# Fitting a nanobody to an arabinanase domain-containing protein

The binder covers a patch of β-strands rich in aromatic and aliphatic side chains, bordered by loops bearing lysine and arginine. This surface belongs to an extracellular endo-alpha-(1->5)-L-arabinanase C-terminal domain-containing protein from Gammaproteobacteria. All structures and outcomes here are computed predictions, not laboratory measurements.

Target sequence: MKKALTILLSMLLAGIAHGADLSSASLSGKWTFTHMILDGEKTVPVNLGMEFLPSGEVVNYSRAGKEKNRGNYVIDQGVITYTDKRGPQRWEVKQFDGDTLIVDHKGAEMFFTRP

Starting nanobody: QVQLVESGGGLVQAGDSLRLSCAASGRTLNIYAMAWFRQAPGKEREFVAAIEWIGGDTYYADSVRGRFTISKDNAKNTVNLRMNSLKSEDTAIYYCAAILDPFSGGTDDPDGVDYWGQGTQVTVSS

This is the structural model for those sequences.
Amino acid sequence: MKKALTILLSMLLAGIAHGADLSSASLSGKWTFTHMILDGEKTVPVNLGMEFLPSGEVVNYSRAGKEKNRGNYVIDQGVITYTDKRGPQRWEVKQFDGDTLIVDHKGAEMFFTRP
Amino acid sequence: QVQLVESGGGLVQAGDSLRLSCAASGRTLNIYAMAWFRQAPGKEREFVAAIEWIGGDTYYADSVRGRFTISKDNAKNTVNLRMNSLKSEDTAIYYCAAILDPFSGGTDDPDGVDYWGQGTQVTVSS
């Protein structure tokens, strides 16, 4: 078997696992939910703290910095499914570079940045 | 700051219908959801209905499901509660509520509310 075919298959598997750039590991840690864009209009900055845990939990913080509640998240092929008492929310990832996360939720773009 | 003003309360007979309105002003682009809560004398404030500003999904307490309808008008920054088949048990002060973020564990928790209105009295006589 040619060496190039083996490399291509390995890169295809790594490319399929390129969602590993968006993974529980790469998403883990503290984030700030800054604002949304809804119907082409940017909301006033909200700046709410949250923390994605390797366990699959999301810790949401009050403006005072205290834990408010927890949700859960699952990542699958460019979609984050966030679940809390309200049920699952589907977040379609538009951009992720490790320090910026932009998702679409029901036609609104939600913006997250590292602190 | 968001300010919420309720209107439409009053005295009605059991079986009647009533429509409450809530006008939101101030920094309203931050609103994720609007809700109605109510408080009868000597009782805790309880959830009635909510509507998400994005997408328009609605939620109802079991005690009002099928009788009450929540709706919104994004252009006017208002939320409405149409209350049909009113019962004496519906007698309460009704509060409009604004919820600013999608990560509150549920719209049915008064501790998750960011802004409250002043309330409007609904009294249902038999």
């Amino acid at each position: 078997m040619k060496k190039a075919l083996t490399i291509l298959l390995s890169m295809l598997l790594a490319g399929i696992a390129h969602g590993a750039d968006l993974s529980s590991a790469s998403l883990s840690g503290k984030w700030t939910f800054t604002h949304m864009i809804l119907d082409g209009e940017k909301t006033v900055p909200v700046n709410l703290g949250m923390e994605f845990l390797p366990s699959g939990e999301v810790v949401n913080y009050s403006r005072a910095g205290k834990e408010k509640n927890r949700g859960n998240y699952v990542i699958d092929q460019g979609v984050i499914t966030y679940t809390d008492k309200r049920g699952p929310q589907r977040w379609e990832v538009k951009q992720f570079d490790g320090d910026t996360l932009i998702v679409d939720h029901k036609g609104a773009e939600m913006f997250f940045t590292r602190p | 700051q968001v300010q919420l003003v309720e209107s439409g309360g009053g005295l009605v007979q059991a079986g009647d219908s009533l429509r409450l309105s809530c006008a939101a002003s101030g920094r309203t682009l931050n609103i994720y959801a609007m809700a109605w809560f109510r408080q009868a004398p000597g009782k805790e404030r309880e959830f009635v209905a909510a509507i998400e500003w994005i997408g328009g999904d609605t939620y109802y307490a079991d005690s009002v499901r099928g009788r009450f309808t929540i709706s919104k008008d994004n252009a006017k920054n208002t939320v409405n509660l149409r209350m049909n088949s009113l019962k004496s048990e519906d007698t309460a002060i009704y509060y409009c509520a604004a919820i600013l973020d999608p990560f509150s564990g549920g719209t049915d928790d008064p501790d998750g509310v960011d802004y409250w209105g002043q309330g409007t009295q609904v009294t249902v006589s038999s």

Numbering runs sequentially along each chain, without an antibody scheme. Every substitution is in the binder, and each design is built on and compared with the current lead, initially the starting nanobody.

## L29F and F103P

What happens when CDR1 takes L29F and CDR3 takes F103P?

The design ranks worse. Originally, L29 rests against target T43, and F103 nestles among target F33, M50, Y82 and W91. The variant cannot be placed reliably, so losing that aromatic ring is only a possible cause.

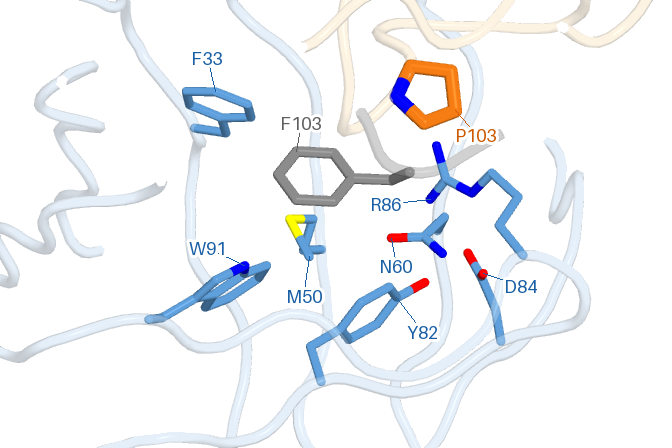
F103P, with the old side chain gray, the new one orange, and target residues including F33, M50 and W91 blue. In every panel, a dashed line is a polar contact in that particular model; some don't hold up in repeat predictions, and the text doesn't count them.

## L29I, D101S and F103H

How do L29I, D101S and F103H fare together?

The predicted effect is negative. D101 had a salt bridge to target K68, which serine cannot keep, and histidine is more polar than the phenylalanine it replaces. Either might matter, but no dependable pose emerges.

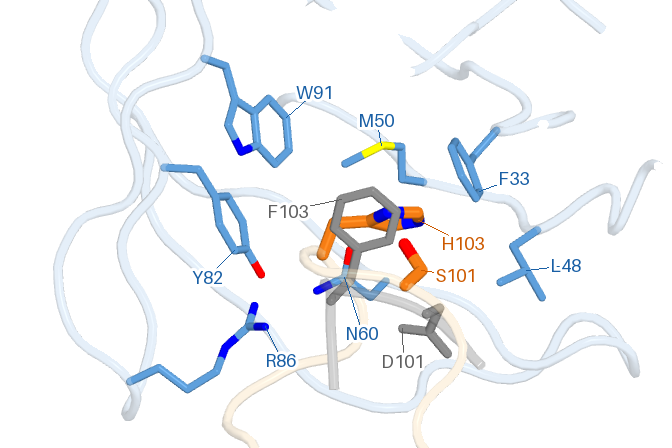
F103H and D101S near target F33, L48, M50 and W91.

## L29F

What does L29F do alone?

It is predicted to be tolerated, ranking about level, and is not kept. Packing against target T43 gives way to a glancing contact with V44. This points to F103P as the likelier problem in the earlier pair.

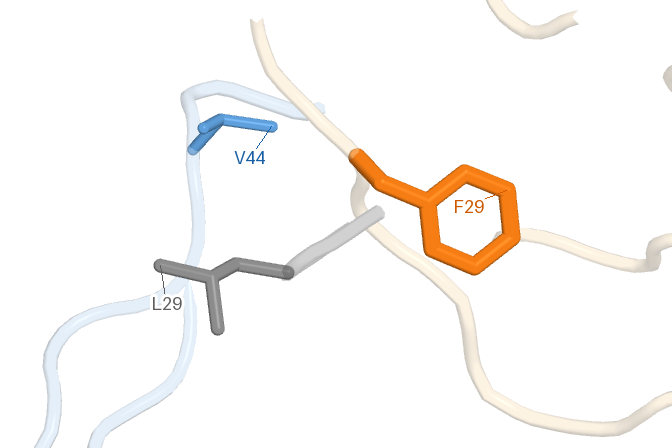
L29F beside target V44, with the old binder overlaid on the new pose.

## F103I and G105F

What follows from F103I with G105F?

This design comes out far ahead in the prediction and becomes the current lead. I103 gives up backbone hydrogen bonds to target N60 and N69 but adds hydrophobic contacts with L48 and M110. F105 lies against target R86, whereas glycine only grazed nearby residues. The pose shifts, and binder Y32 gains a hydrogen bond to target H105. Either substitution could contribute.

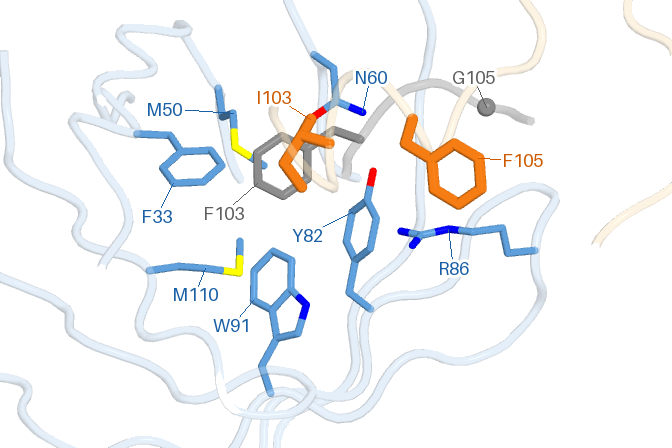
F103I and G105F among target F33, R86, W91 and M110.

## L29K, Y32F and D101N

Where does combining L29K, Y32F and D101N leave the binder?

It ranks better, and all three are carried forward. N101 exchanges aspartate's salt bridge to target R63 for packing against F33 and M36, perhaps because a neutral amide is easier to bury. Meanwhile, K29 only brushes target L38 and K42, and F32 loses the hydrogen bond to target H105.

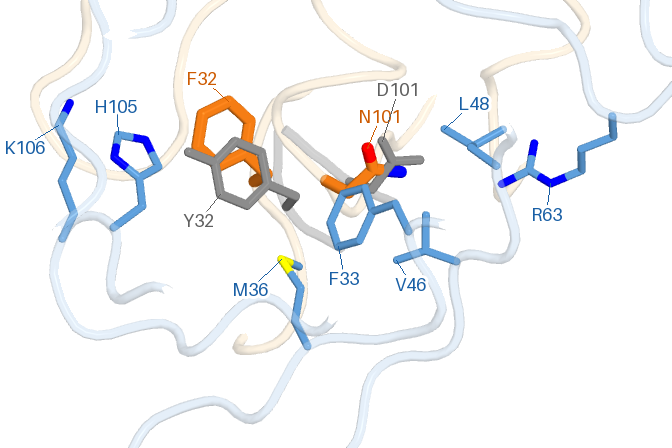
D101N and Y32F with target F33, M36, R63 and H105.

## N101D

What if N101D alone restores the aspartate?

The reversal is expected to hurt, so asparagine stays. The salt bridge to target R63 returns, but contact with M36 disappears, as does binder D109's salt bridge to target K68. In this background, neutral packing seems worth more than the restored charge pair.

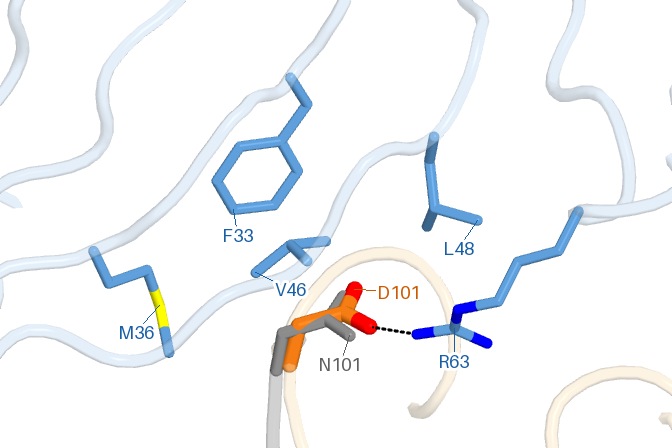
N101D near target F33, M36, V46 and R63.

## L100N, S104N and G112D

How does CDR3 respond to L100N, S104N and G112D?

The design ranks far worse. N104 hydrogen-bonds to the backbone of target Y61, and D112 pairs with target K68. However, position 100 stops packing against target V44, and binder N101 loses target M36 and V46. The new polar links apparently cannot repay the lost packing.

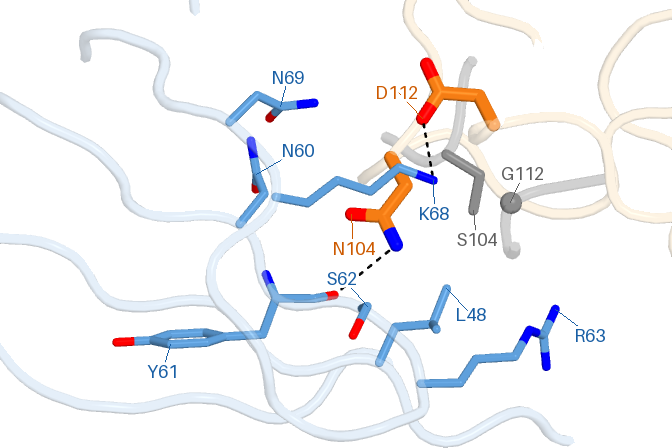
S104N and G112D near target Y61, R63 and K68.

## F105H and G106T

What is the effect of F105H alongside G106T?

The pair is predicted to be very damaging. Position 105 loses its packing and backbone hydrogen bond with target R86 and lies against K68 instead. T106 keeps none of glycine's light contacts. Leaving the arginine or losing glycine's flexibility could be responsible.

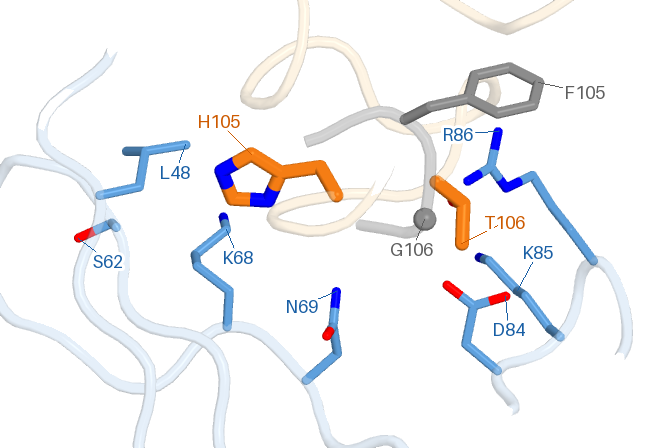
F105H and G106T with target K68, K85 and R86.

## N30V and P102A

How do N30V and P102A compare with the current lead?

They come out far behind in the prediction. In the current lead, N30 touches target V44, and P102 fits against target M36, H105 and M110. Proline may also brace CDR3, but the variant's pose is too uncertain to show what is lost.

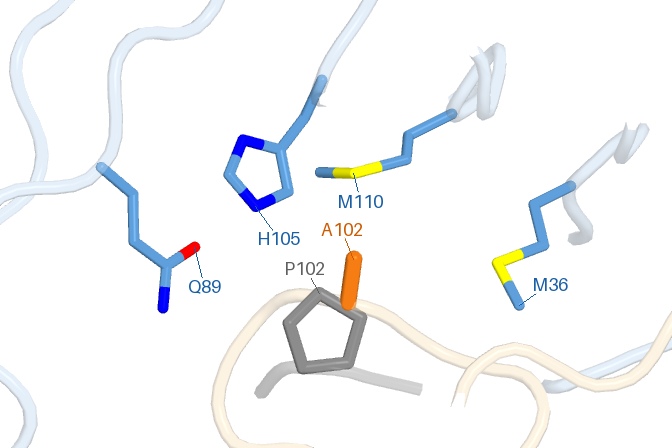
P102A beside target M36, H105 and M110.

## Y59S and F105Y

What comes of pairing Y59S in CDR2 with F105Y?

The predicted effect is roughly neutral, and the current lead stands. Y105 preserves both the packing and the backbone hydrogen bond with target R86, while the shorter S59 hardly reaches that arginine. The ring at 59 appears dispensable in this pairing.

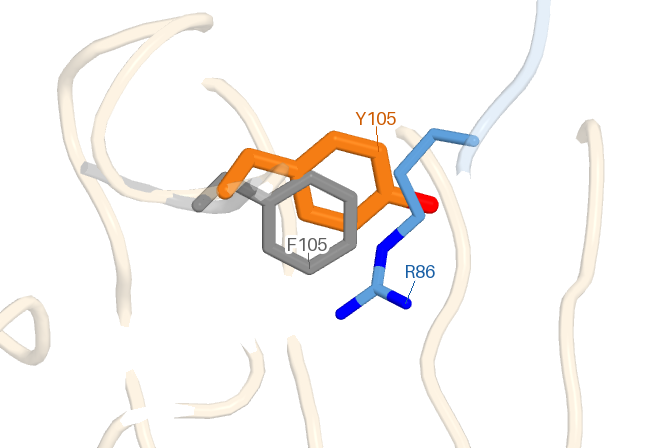
F105Y next to target R86.

## L100F, S104G and D108N

What happens with L100F, S104G and D108N?

The predicted effect is strongly negative. Asparagine removes the charge with which D108 paired with target K85 and R86. Phenylalanine might crowd target V44, and glycine might loosen the loop. Without a trustworthy pose, the cause stays open.

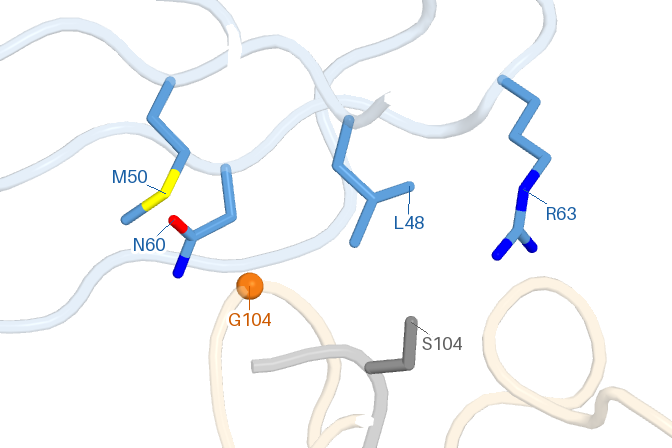
S104G near target L48, M50 and N60, with the variant overlaid on the earlier design's pose.

## K29F, N101D and F105L

How does a design with K29F, N101D and F105L rank?

It comes out about even and is not adopted. F29 settles against target K42, D101 again trades target M36 for R63, and L105 lies against target R86 without the backbone hydrogen bond. Since N101D alone ranks worse, its companions may compensate.

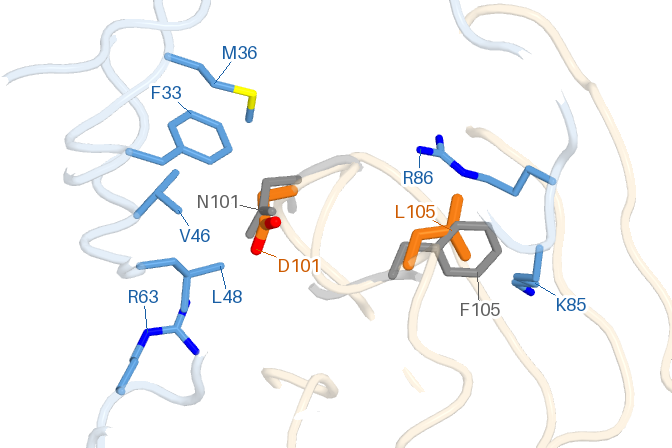
N101D and F105L with target M36, R63 and R86.

## I103F

What if I103F puts the original ring back?

The design ranks far worse, so isoleucine stays. Phenylalanine reaches target F112 but loses F33, L48 and M110. The pose shifts, and binder N101 loses its packing too. The smaller, branched side chain seems to seat this stretch of CDR3 better.

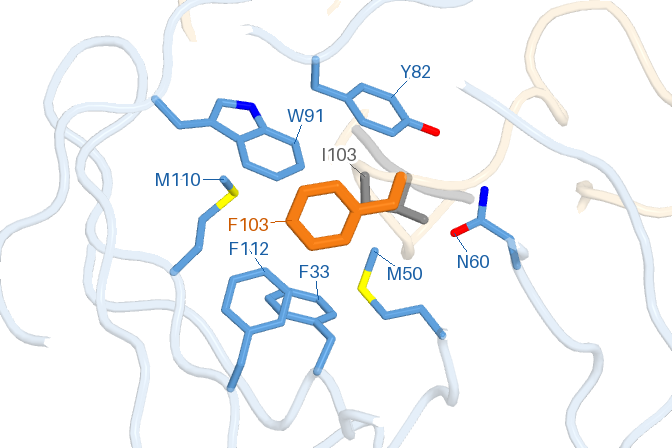
I103F among target F33, M50, W91, M110 and F112.

## F32W

What does a larger ring do in F32W?

It is predicted to be highly advantageous, and this design becomes the current lead. Where phenylalanine merely skimmed target H105, tryptophan packs against target H105, K106 and A108. Its broad indole probably fills space that the smaller ring left open.

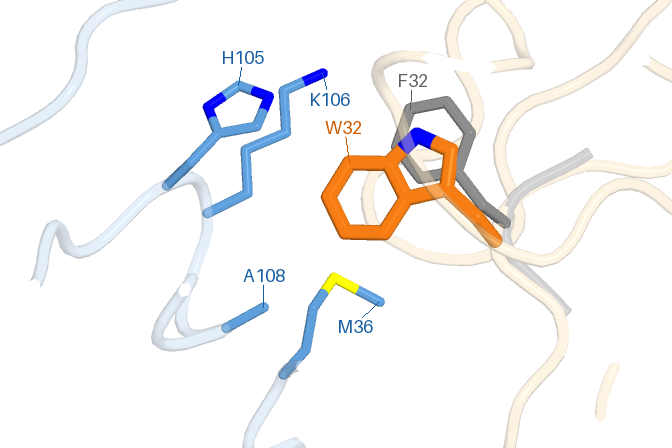
F32W beside target H105, K106 and A108.

## N101F

What does an aromatic side chain do in N101F?

It is expected to hurt considerably. F101 keeps contact with target V46 but leaves F33 and M36 for T43, and binder I103 loses target Y82. The ring may be too bulky for asparagine's niche.

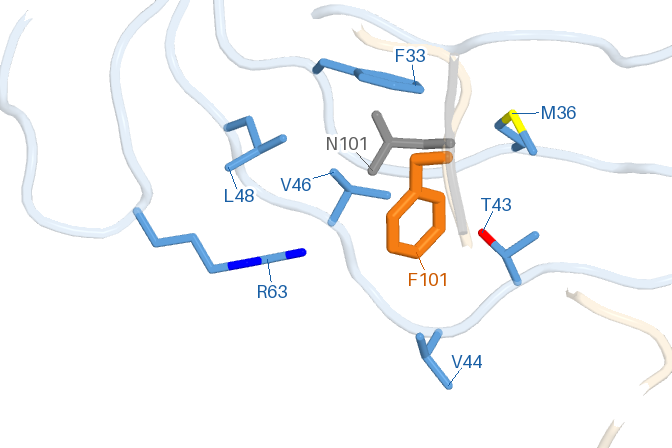
N101F near target F33, M36, T43 and V46.

## L29K, Y32W, D101N, F103I and G105F together

The best design overall carries these substitutions and ranks far better than the start, with a confidently predicted interface.

Its sequence: QVQLVESGGGLVQAGDSLRLSCAASGRTKNIWAMAWFRQAPGKEREFVAAIEWIGGDTYYADSVRGRFTISKDNAKNTVNLRMNSLKSEDTAIYYCAAILNPISFGTDDPDGVDYWGQGTQVTVSS

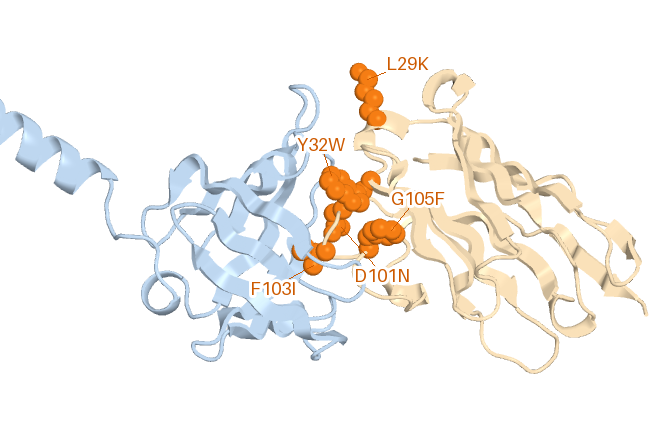
The whole complex, with the target pale blue, the binder pale orange, and side chains that differ from the start as orange spheres.

The predictions favor a CDR3 that fits closely into the target's hydrophobic strands. That means a small neutral amide at 101 against target F33, M36 and V46, proline at 102 against target M36, H105 and M110, and isoleucine at 103 among target F33, L48, M50, Y82 and W91. In CDR1, they favor tryptophan at 32, while position 29 appears permissive.

Around the rim, the favored design meets positive charge with acids: binder E52 and D57 pair with target K106, and binder D108 with target K85 and R86. Binder position 105 packs against that same arginine, with tyrosine or leucine tolerated in place of phenylalanine in the combinations tried.

The predictions argue against phenylalanine at 101 or 103 and, less firmly, aspartate at 101. They also disfavor designs that replace binder L100, P102, G106 or D108, although none of these is changed alone. Above all, they favor keeping the central packing over trading it for extra polar contacts.